The target was a Pseudomonas adhesin, or possibly one domain of it.

Target sequence: DDLASTGTPVRPTPQKSEIDVGADLGAGARPQVSYKNGQEVPYGTSGSVRPDWCVGNVCSVEVKNYNIAKNQSGLISNVSKQALQRAENLPQGMQQQVVIDIRGQAVTPVQRAQIVRGIVDKSNGAISPSSIRFKAE

Starting minibinder: MKLNLDKESFKKMSPDFQEIVIYLYMRKRQFEKQGKKYSASDKEEFKNEVLAFLKKEGLKLPKDKSLDDVLEEFISMGKEYYDMFKDSQ

The predicted pose of the binder on its target:
Amino acid sequence: DDLASTGTPVRPTPQKSEIDVGADLGAGARPQVSYKNGQEVPYGTSGSVRPDWCVGNVCSVEVKNYNIAKNQSGLISNVSKQALQRAENLPQGMQQQVVIDIRGQAVTPVQRAQIVRGIVDKSNGAISPSSIRFKAE
Amino acid sequence: MKLNLDKESFKKMSPDFQEIVIYLYMRKRQFEKQGKKYSASDKEEFKNEVLAFLKKEGLKLPKDKSLDDVLEEFISMGKEYYDMFKDSQ
């Protein structure tokens, strides 16, 4: 753990990002719960949304592992489209959060702000700036 | 909250703080570039983001400042940080 902080950062795989974010959320986080029309539905239900993690009935958490230097616009577009779909399908009152894993990448505060602004713009505010977090450790 | 606006003081501020103040500046600039008037409801959204950040960080609004004052300070700092990072790229 503390020894890992002395090595050169390596960009995690998307699966590692999901695992690590789940660990950050704690033992109560439920993976891959499907929702449609405000209700939990079976996996595979047509038209459902399936966040990577759900913490109680309070929030859904989506984990992204994009190469920012190569595909910032794709990240913004994908998060925005998912946020709109989830606004229609998550239970009322369940907040959306997005964790963008930037470990192993050099991402400046200006780039972070540009990404956040892009997502808020393209999602028409379905997800707020305070719900978009960057994992750098 | 007292901020030194030189690059050494900027390096001491958290990345999350740097991000939010730059974001608020960019949003205000975006309205101005589009010729849109910065409405009272737009200001309330920005104030809510300031409050959400303070709550997340376990900070309280300074007793001697209004939320309007703090928002203006955040936007001003955001402009300074934006210019610092833009010039260093």

Every structure and outcome here came from computation, with nothing measured in the lab.

## Mutant 1: M26Y

M26, on the binder's second helix, rested against target A113 and Q114. The replacement was predicted to be very harmful. No reliable binding pose emerged, perhaps because a rigid ring could not fit where flexible methionine had lain against the target helix.

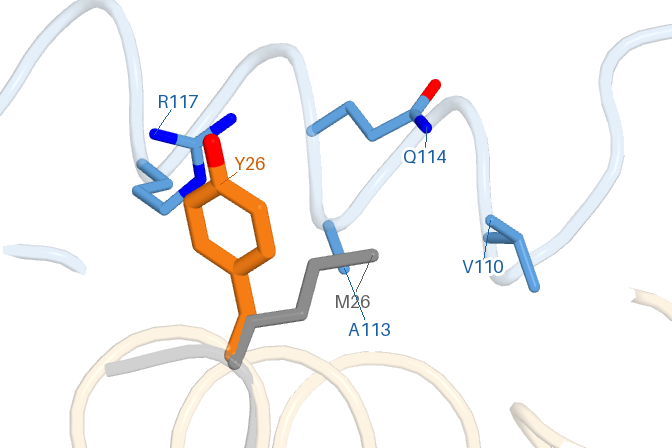
M26Y near target V110, A113, Q114 and R117, with the old side chain gray, the new one orange and target residues blue. Dashes in these pictures mark polar contacts in a single prediction; the text goes by what most predictions agree on, which may be fewer bonds.

## Mutant 2: R27F

Binder R27, next along helix 2, lay against target R117 and formed a salt bridge with D121. Predicted affinity was far lower, and the complex could not be modelled with confidence. A bulky hydrophobic ring probably suited this charged patch poorly.

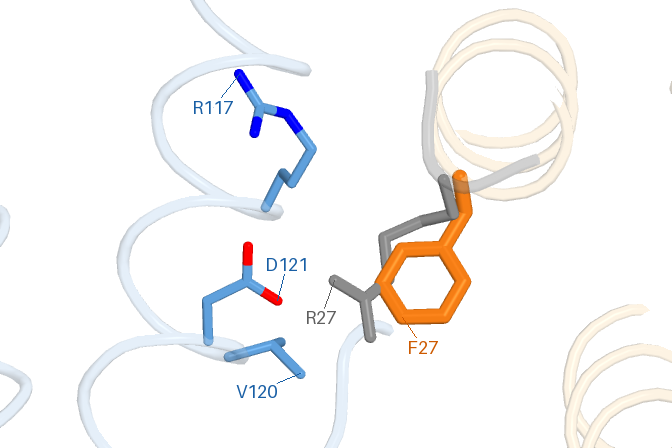
R27F beside target R117, V120 and D121.

## Mutant 3: E49S

On helix 3, binder E49 contacted target P129 and hydrogen-bonded to the backbone of S130. The mutant was a much poorer predicted binder, with no dependable pose. Serine was likely too short to reach the start of this small target helix.

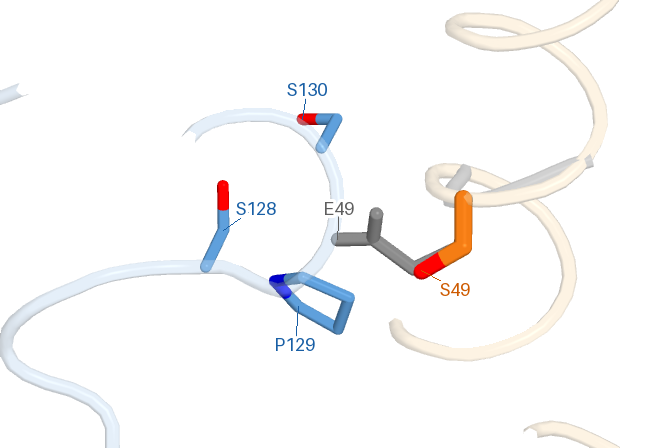
E49S near target S128, P129 and S130.

## Mutant 4: Y23S/M26I

Binder Y23 spanned target V116, R117 and P129, while M26 met A113 and Q114. Together the replacements were predicted to be very harmful, leaving the pose uncertain. Losing the ring or introducing a branched side chain could each have spoiled the fit.

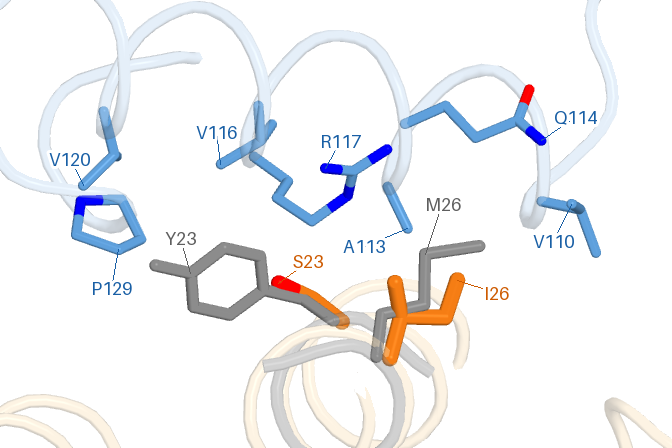
Y23S/M26I with target A113, Q114, V116, R117 and P129.

## Mutant 5: I22L/Y23M

Binder I22, on helix 2, sat against target P109, V110 and A113, beside Y23 on V116, R117 and P129. Predicted affinity was lower, and the binder adopted a different pose. L22 kept the same partners, but M23 touched R112, A113 and V116. Lost contact with R117 and P129 may have mattered, though the two effects were not separated.

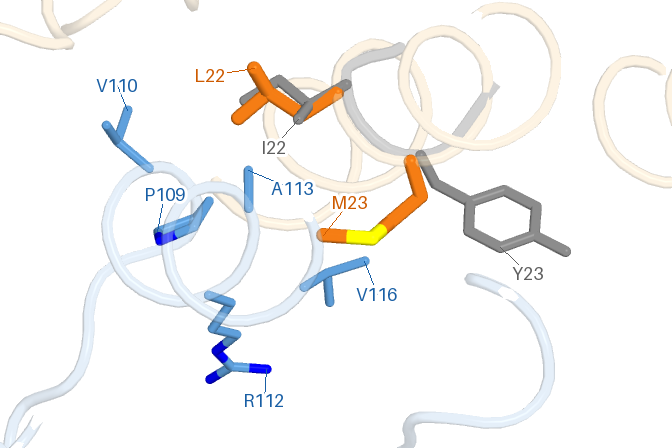
I22L/Y23M with target P109, V110, R112, A113 and V116.

## Mutant 6: E19D/K56I

Binder E19, on helix 2, lay against target R112 and F134 and formed a salt bridge with R112. K56, on helix 3, was near the like-charged target R133. This was a far poorer predicted binder.

D19 kept the bridge but no longer reached F134, and I56 touched target S130. Binder D16 gained a bridge to R133 and Q18 a hydrogen bond to R112, while Q30 lost its bond to target D121. These mixed changes did not clearly explain so large a drop.

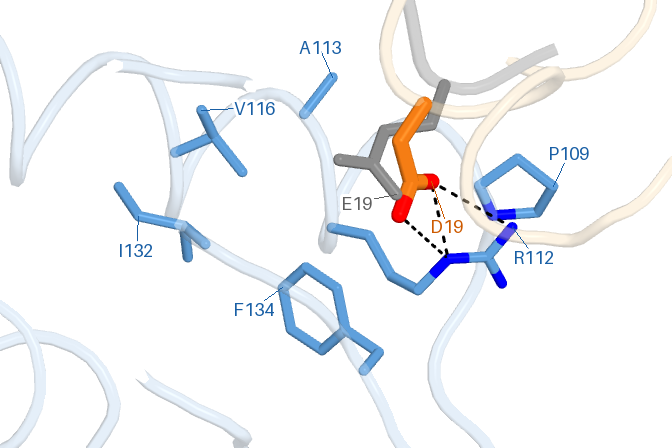
E19D near target R112, A113, V116 and F134.

## Mutant 7: Q30M

Binder Q30, further along helix 2, hydrogen-bonded to target D121. The replacement was predicted to be harmful. M30 only grazed target R117, suggesting that this site needed a polar group able to bond with its charged neighbours.

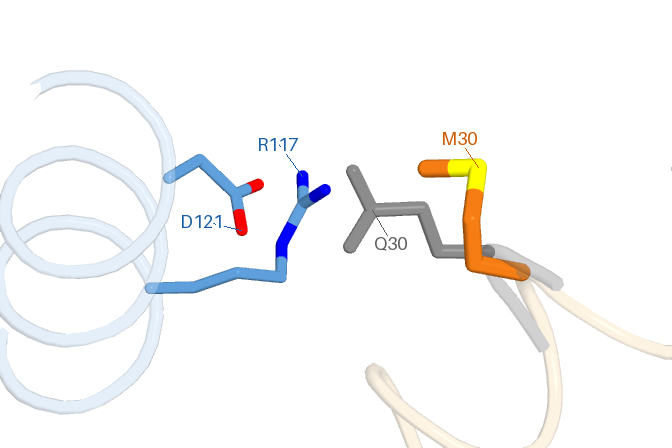
Q30M beside target R117 and D121.

## Mutant 8: I20F/F85Y

Binder I20, on helix 2, had no consistent target contact, and F85, on helix 4, only brushed target P109 and V110. The pair was predicted to be helpful, and the mutant became the current lead.

F20 still made no regular contact, but Y85 settled against target T108, P109 and V110, and binder E19 added contact with A113. Tyrosine may have covered the start of the target helix more fully, although F20 could have contributed from within the binder.

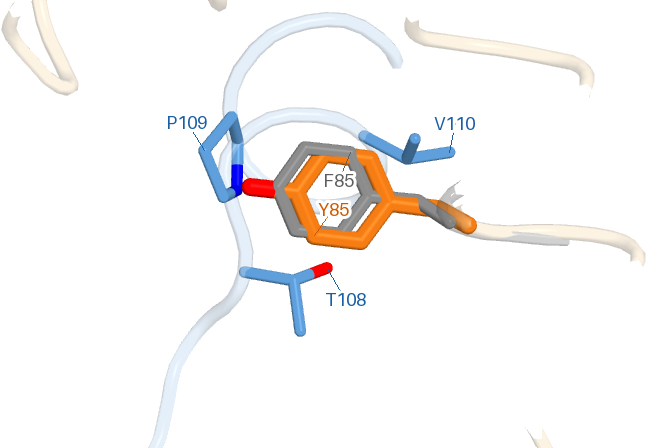
F85Y with target T108, P109 and V110.

## Mutant 9: E19S/Y23L

In the current lead, E19 touched target R112, A113 and F134 and paired with the charge of R112. Y23 covered V116, R117 and P129. Predicted affinity was lower.

L23 retained all three partners, whereas S19 touched P109 and R112 with no salt bridge. Binder M26 gained contact with R117, and Y85 lost T108. The missing bridge was a plausible cause, but leucine's smaller surface could also have counted.

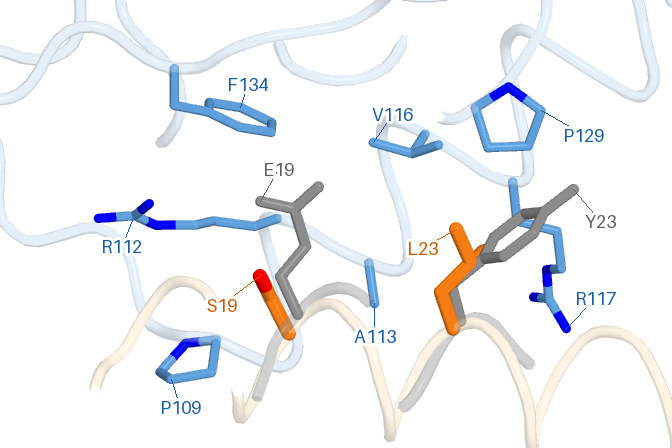
E19S/Y23L with target R112, V116, R117, P129 and F134.

## Mutant 10: Q30Y/Y82I

Binder Q30 had hydrogen-bonded to target D121, and Y82, on helix 4, leaned on V110. The combination was predicted to be very harmful and gave no trustworthy pose. It may have disturbed both ends of the contact along the target helix.

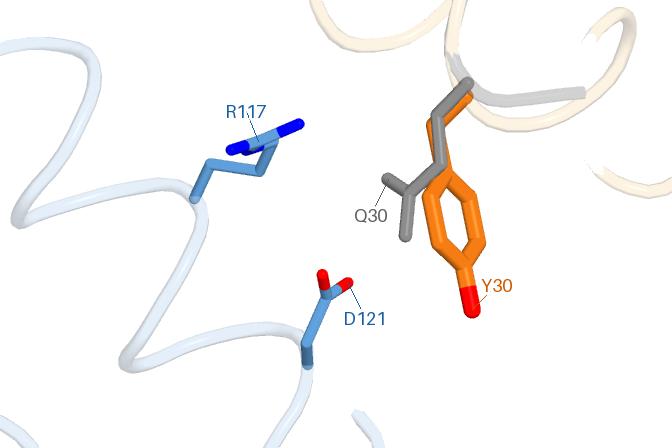
Q30Y near target R117 and D121.

## Mutant 11: E49A

In the current lead, binder E49 rested on target P129. The mutant was a much poorer predicted binder. It docked differently, with A49 against target Y43, hinting that glutamate had helped hold the original orientation.

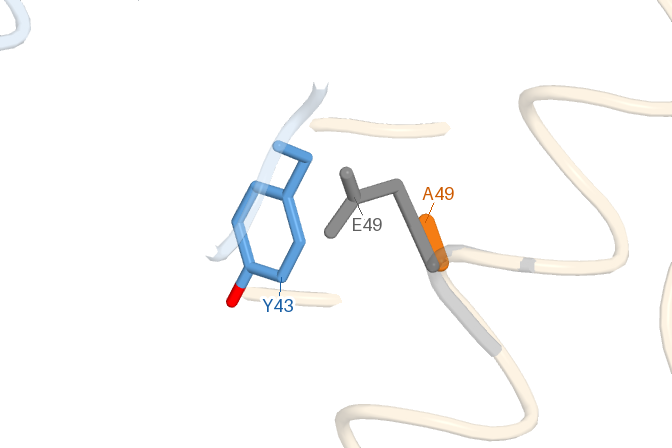
E49A with target Y43.

## Mutant 12: E49N

This replacement put an amide at the same binder position, opposite target P129. Predicted affinity was far lower, with no convincing pose. Serine, alanine and asparagine were all shorter than glutamate and uncharged, so reach, charge or both were probably needed.

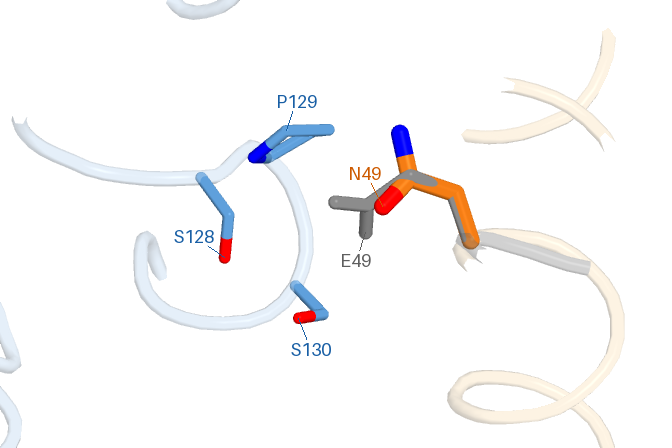
E49N near target S128, P129 and S130.

## Mutant 13: Y85H

Binder Y85 covered target T108, P109 and V110. The replacement was predicted to be harmful. H85 kept only V110, and although binder Y81 picked up P109, that apparently did not make up for the smaller, more polar ring.

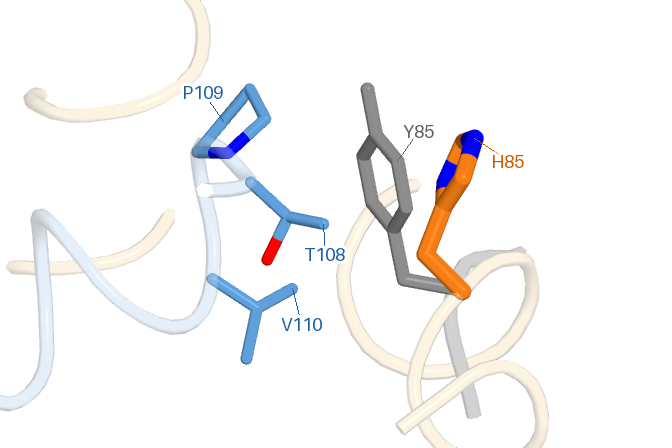
Y85H with target T108, P109 and V110.

## Mutant 14: A52Q/Y85V

Binder A52, on helix 3, just reached target S130, while Y85 lay across T108, P109 and V110. This was a far poorer predicted binder. Q52 gained a hydrogen bond to S130, but V85 touched only V110. The reduced coverage resembled that of Y85H, though Q52 may have shared responsibility.

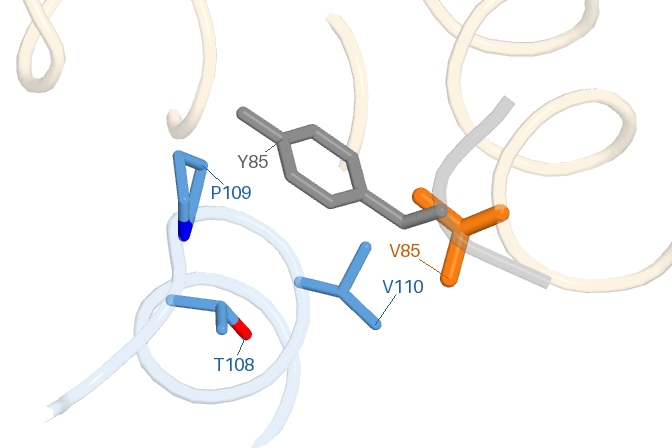
Y85V with target T108, P109 and V110.

## Mutant 15: Y23S

Here only binder Y23, which lay on target V116, R117 and P129, was replaced. Predicted affinity was far lower. S23 scarcely touched A113, binder E49 lost P129, and binder R27 sat near the like-charged target R117. The large side chain had probably anchored the binder across both target helices.

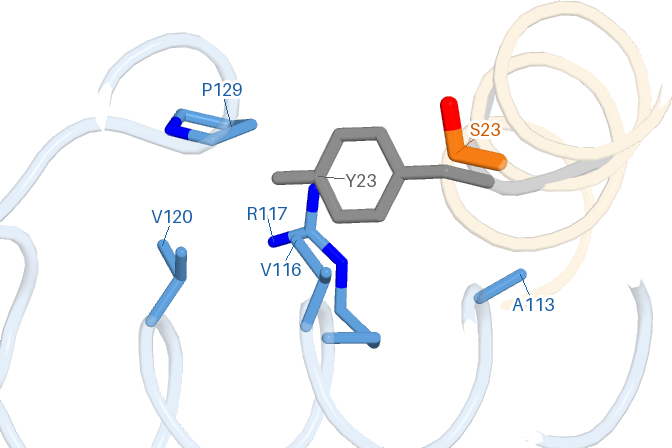
Y23S with target A113, V116, R117 and P129.

## Mutant 16: R27N

In the current lead, binder R27 touched target R117 but no longer bridged to D121. The replacement was predicted to be harmless, bringing no clear gain, and was not carried forward. N27 also lay against R117. Positive charge therefore seemed dispensable here, and the earlier R27F result more likely reflected bulk or hydrophobicity.

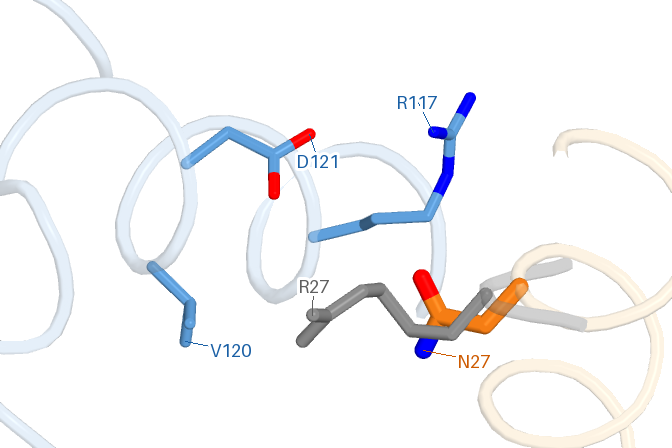
R27N beside target R117, V120 and D121.

## Mutant 17: K56R

Binder K56 had no lasting target contact in the current lead. The mutant was a better predicted binder and became the current lead.

R56 hydrogen-bonded to the backbone of target S130 and lay against S130 and R133. Binder D16 and E57 both gained salt bridges to R133. Arginine's longer reach and flat guanidinium group probably secured this edge, with the two acids offsetting the repulsion between the arginines.

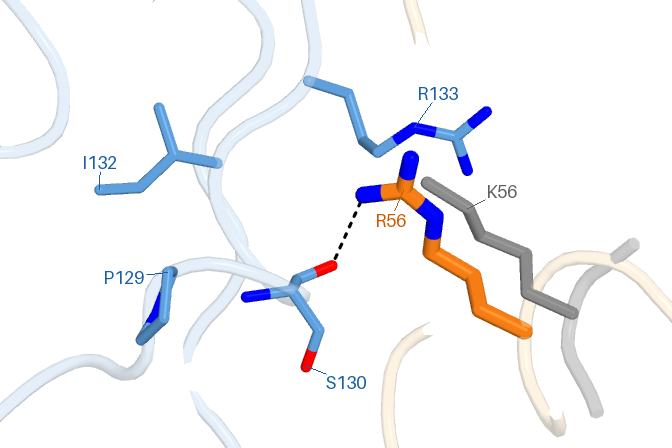
K56R with target P129, S130, I132 and R133.

## Mutant 18: E19M/Y23W

Binder E19 contacted target R112, A113 and F134, with a salt bridge to R112, and Y23 lay on V116, R117 and P129. The pair was predicted to be very harmful, and no credible pose was found. Methionine could not form the bridge and tryptophan may have been too large, but neither was tested alone.

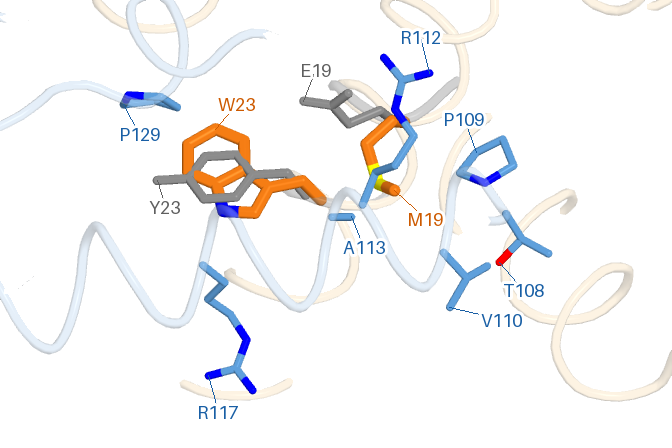
E19M/Y23W near target R112, A113, R117 and P129.

## What the predictions favored

The best design was mutant 17, carrying I20F/K56R/F85Y. Its predicted affinity was far higher than that of the start, and its interface was modelled with confidence.

Final sequence: MKLNLDKESFKKMSPDFQEFVIYLYMRKRQFEKQGKKYSASDKEEFKNEVLAFLKREGLKLPKDKSLDDVLEEFISMGKEYYDMYKDSQ

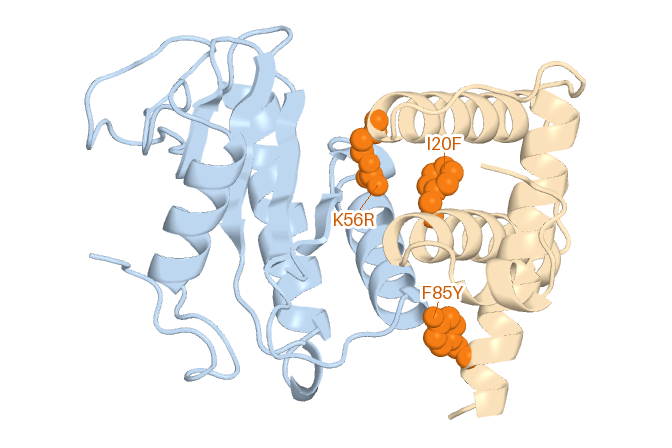
The final complex, with the target pale blue, the binder pale orange and side chains that differ from the start as orange spheres.

The predictions favored hydrophobic coverage of the target helix running from P109 to D121. Binder Y23 lay across V116, R117 and the neighbouring P129, while I22 and flexible M26 fitted around target A113. Binder Y82 met V110, and position 85 did best with a tyrosine spanning T108, P109 and V110.

Around this core, the predictions favored long polar side chains. Binder D16, E19 and E57 supplied acids for target R112 and R133, though none was tested alone. Binder E49 reached P129, R56 bonded to the S130 backbone, and Q30 offered a hydrogen bond, to R117 in the final design. Position 27 accepted arginine or asparagine.

The predictions argued against small side chains at binder positions 23 and 85, shorter neutral ones at 49, methionine at 30, and the aromatic rings tried at 26 and 27. Every mutant that replaced E19 also had lower predicted affinity, always alongside a second replacement, so keeping that glutamate opposite target R112 was the safer choice.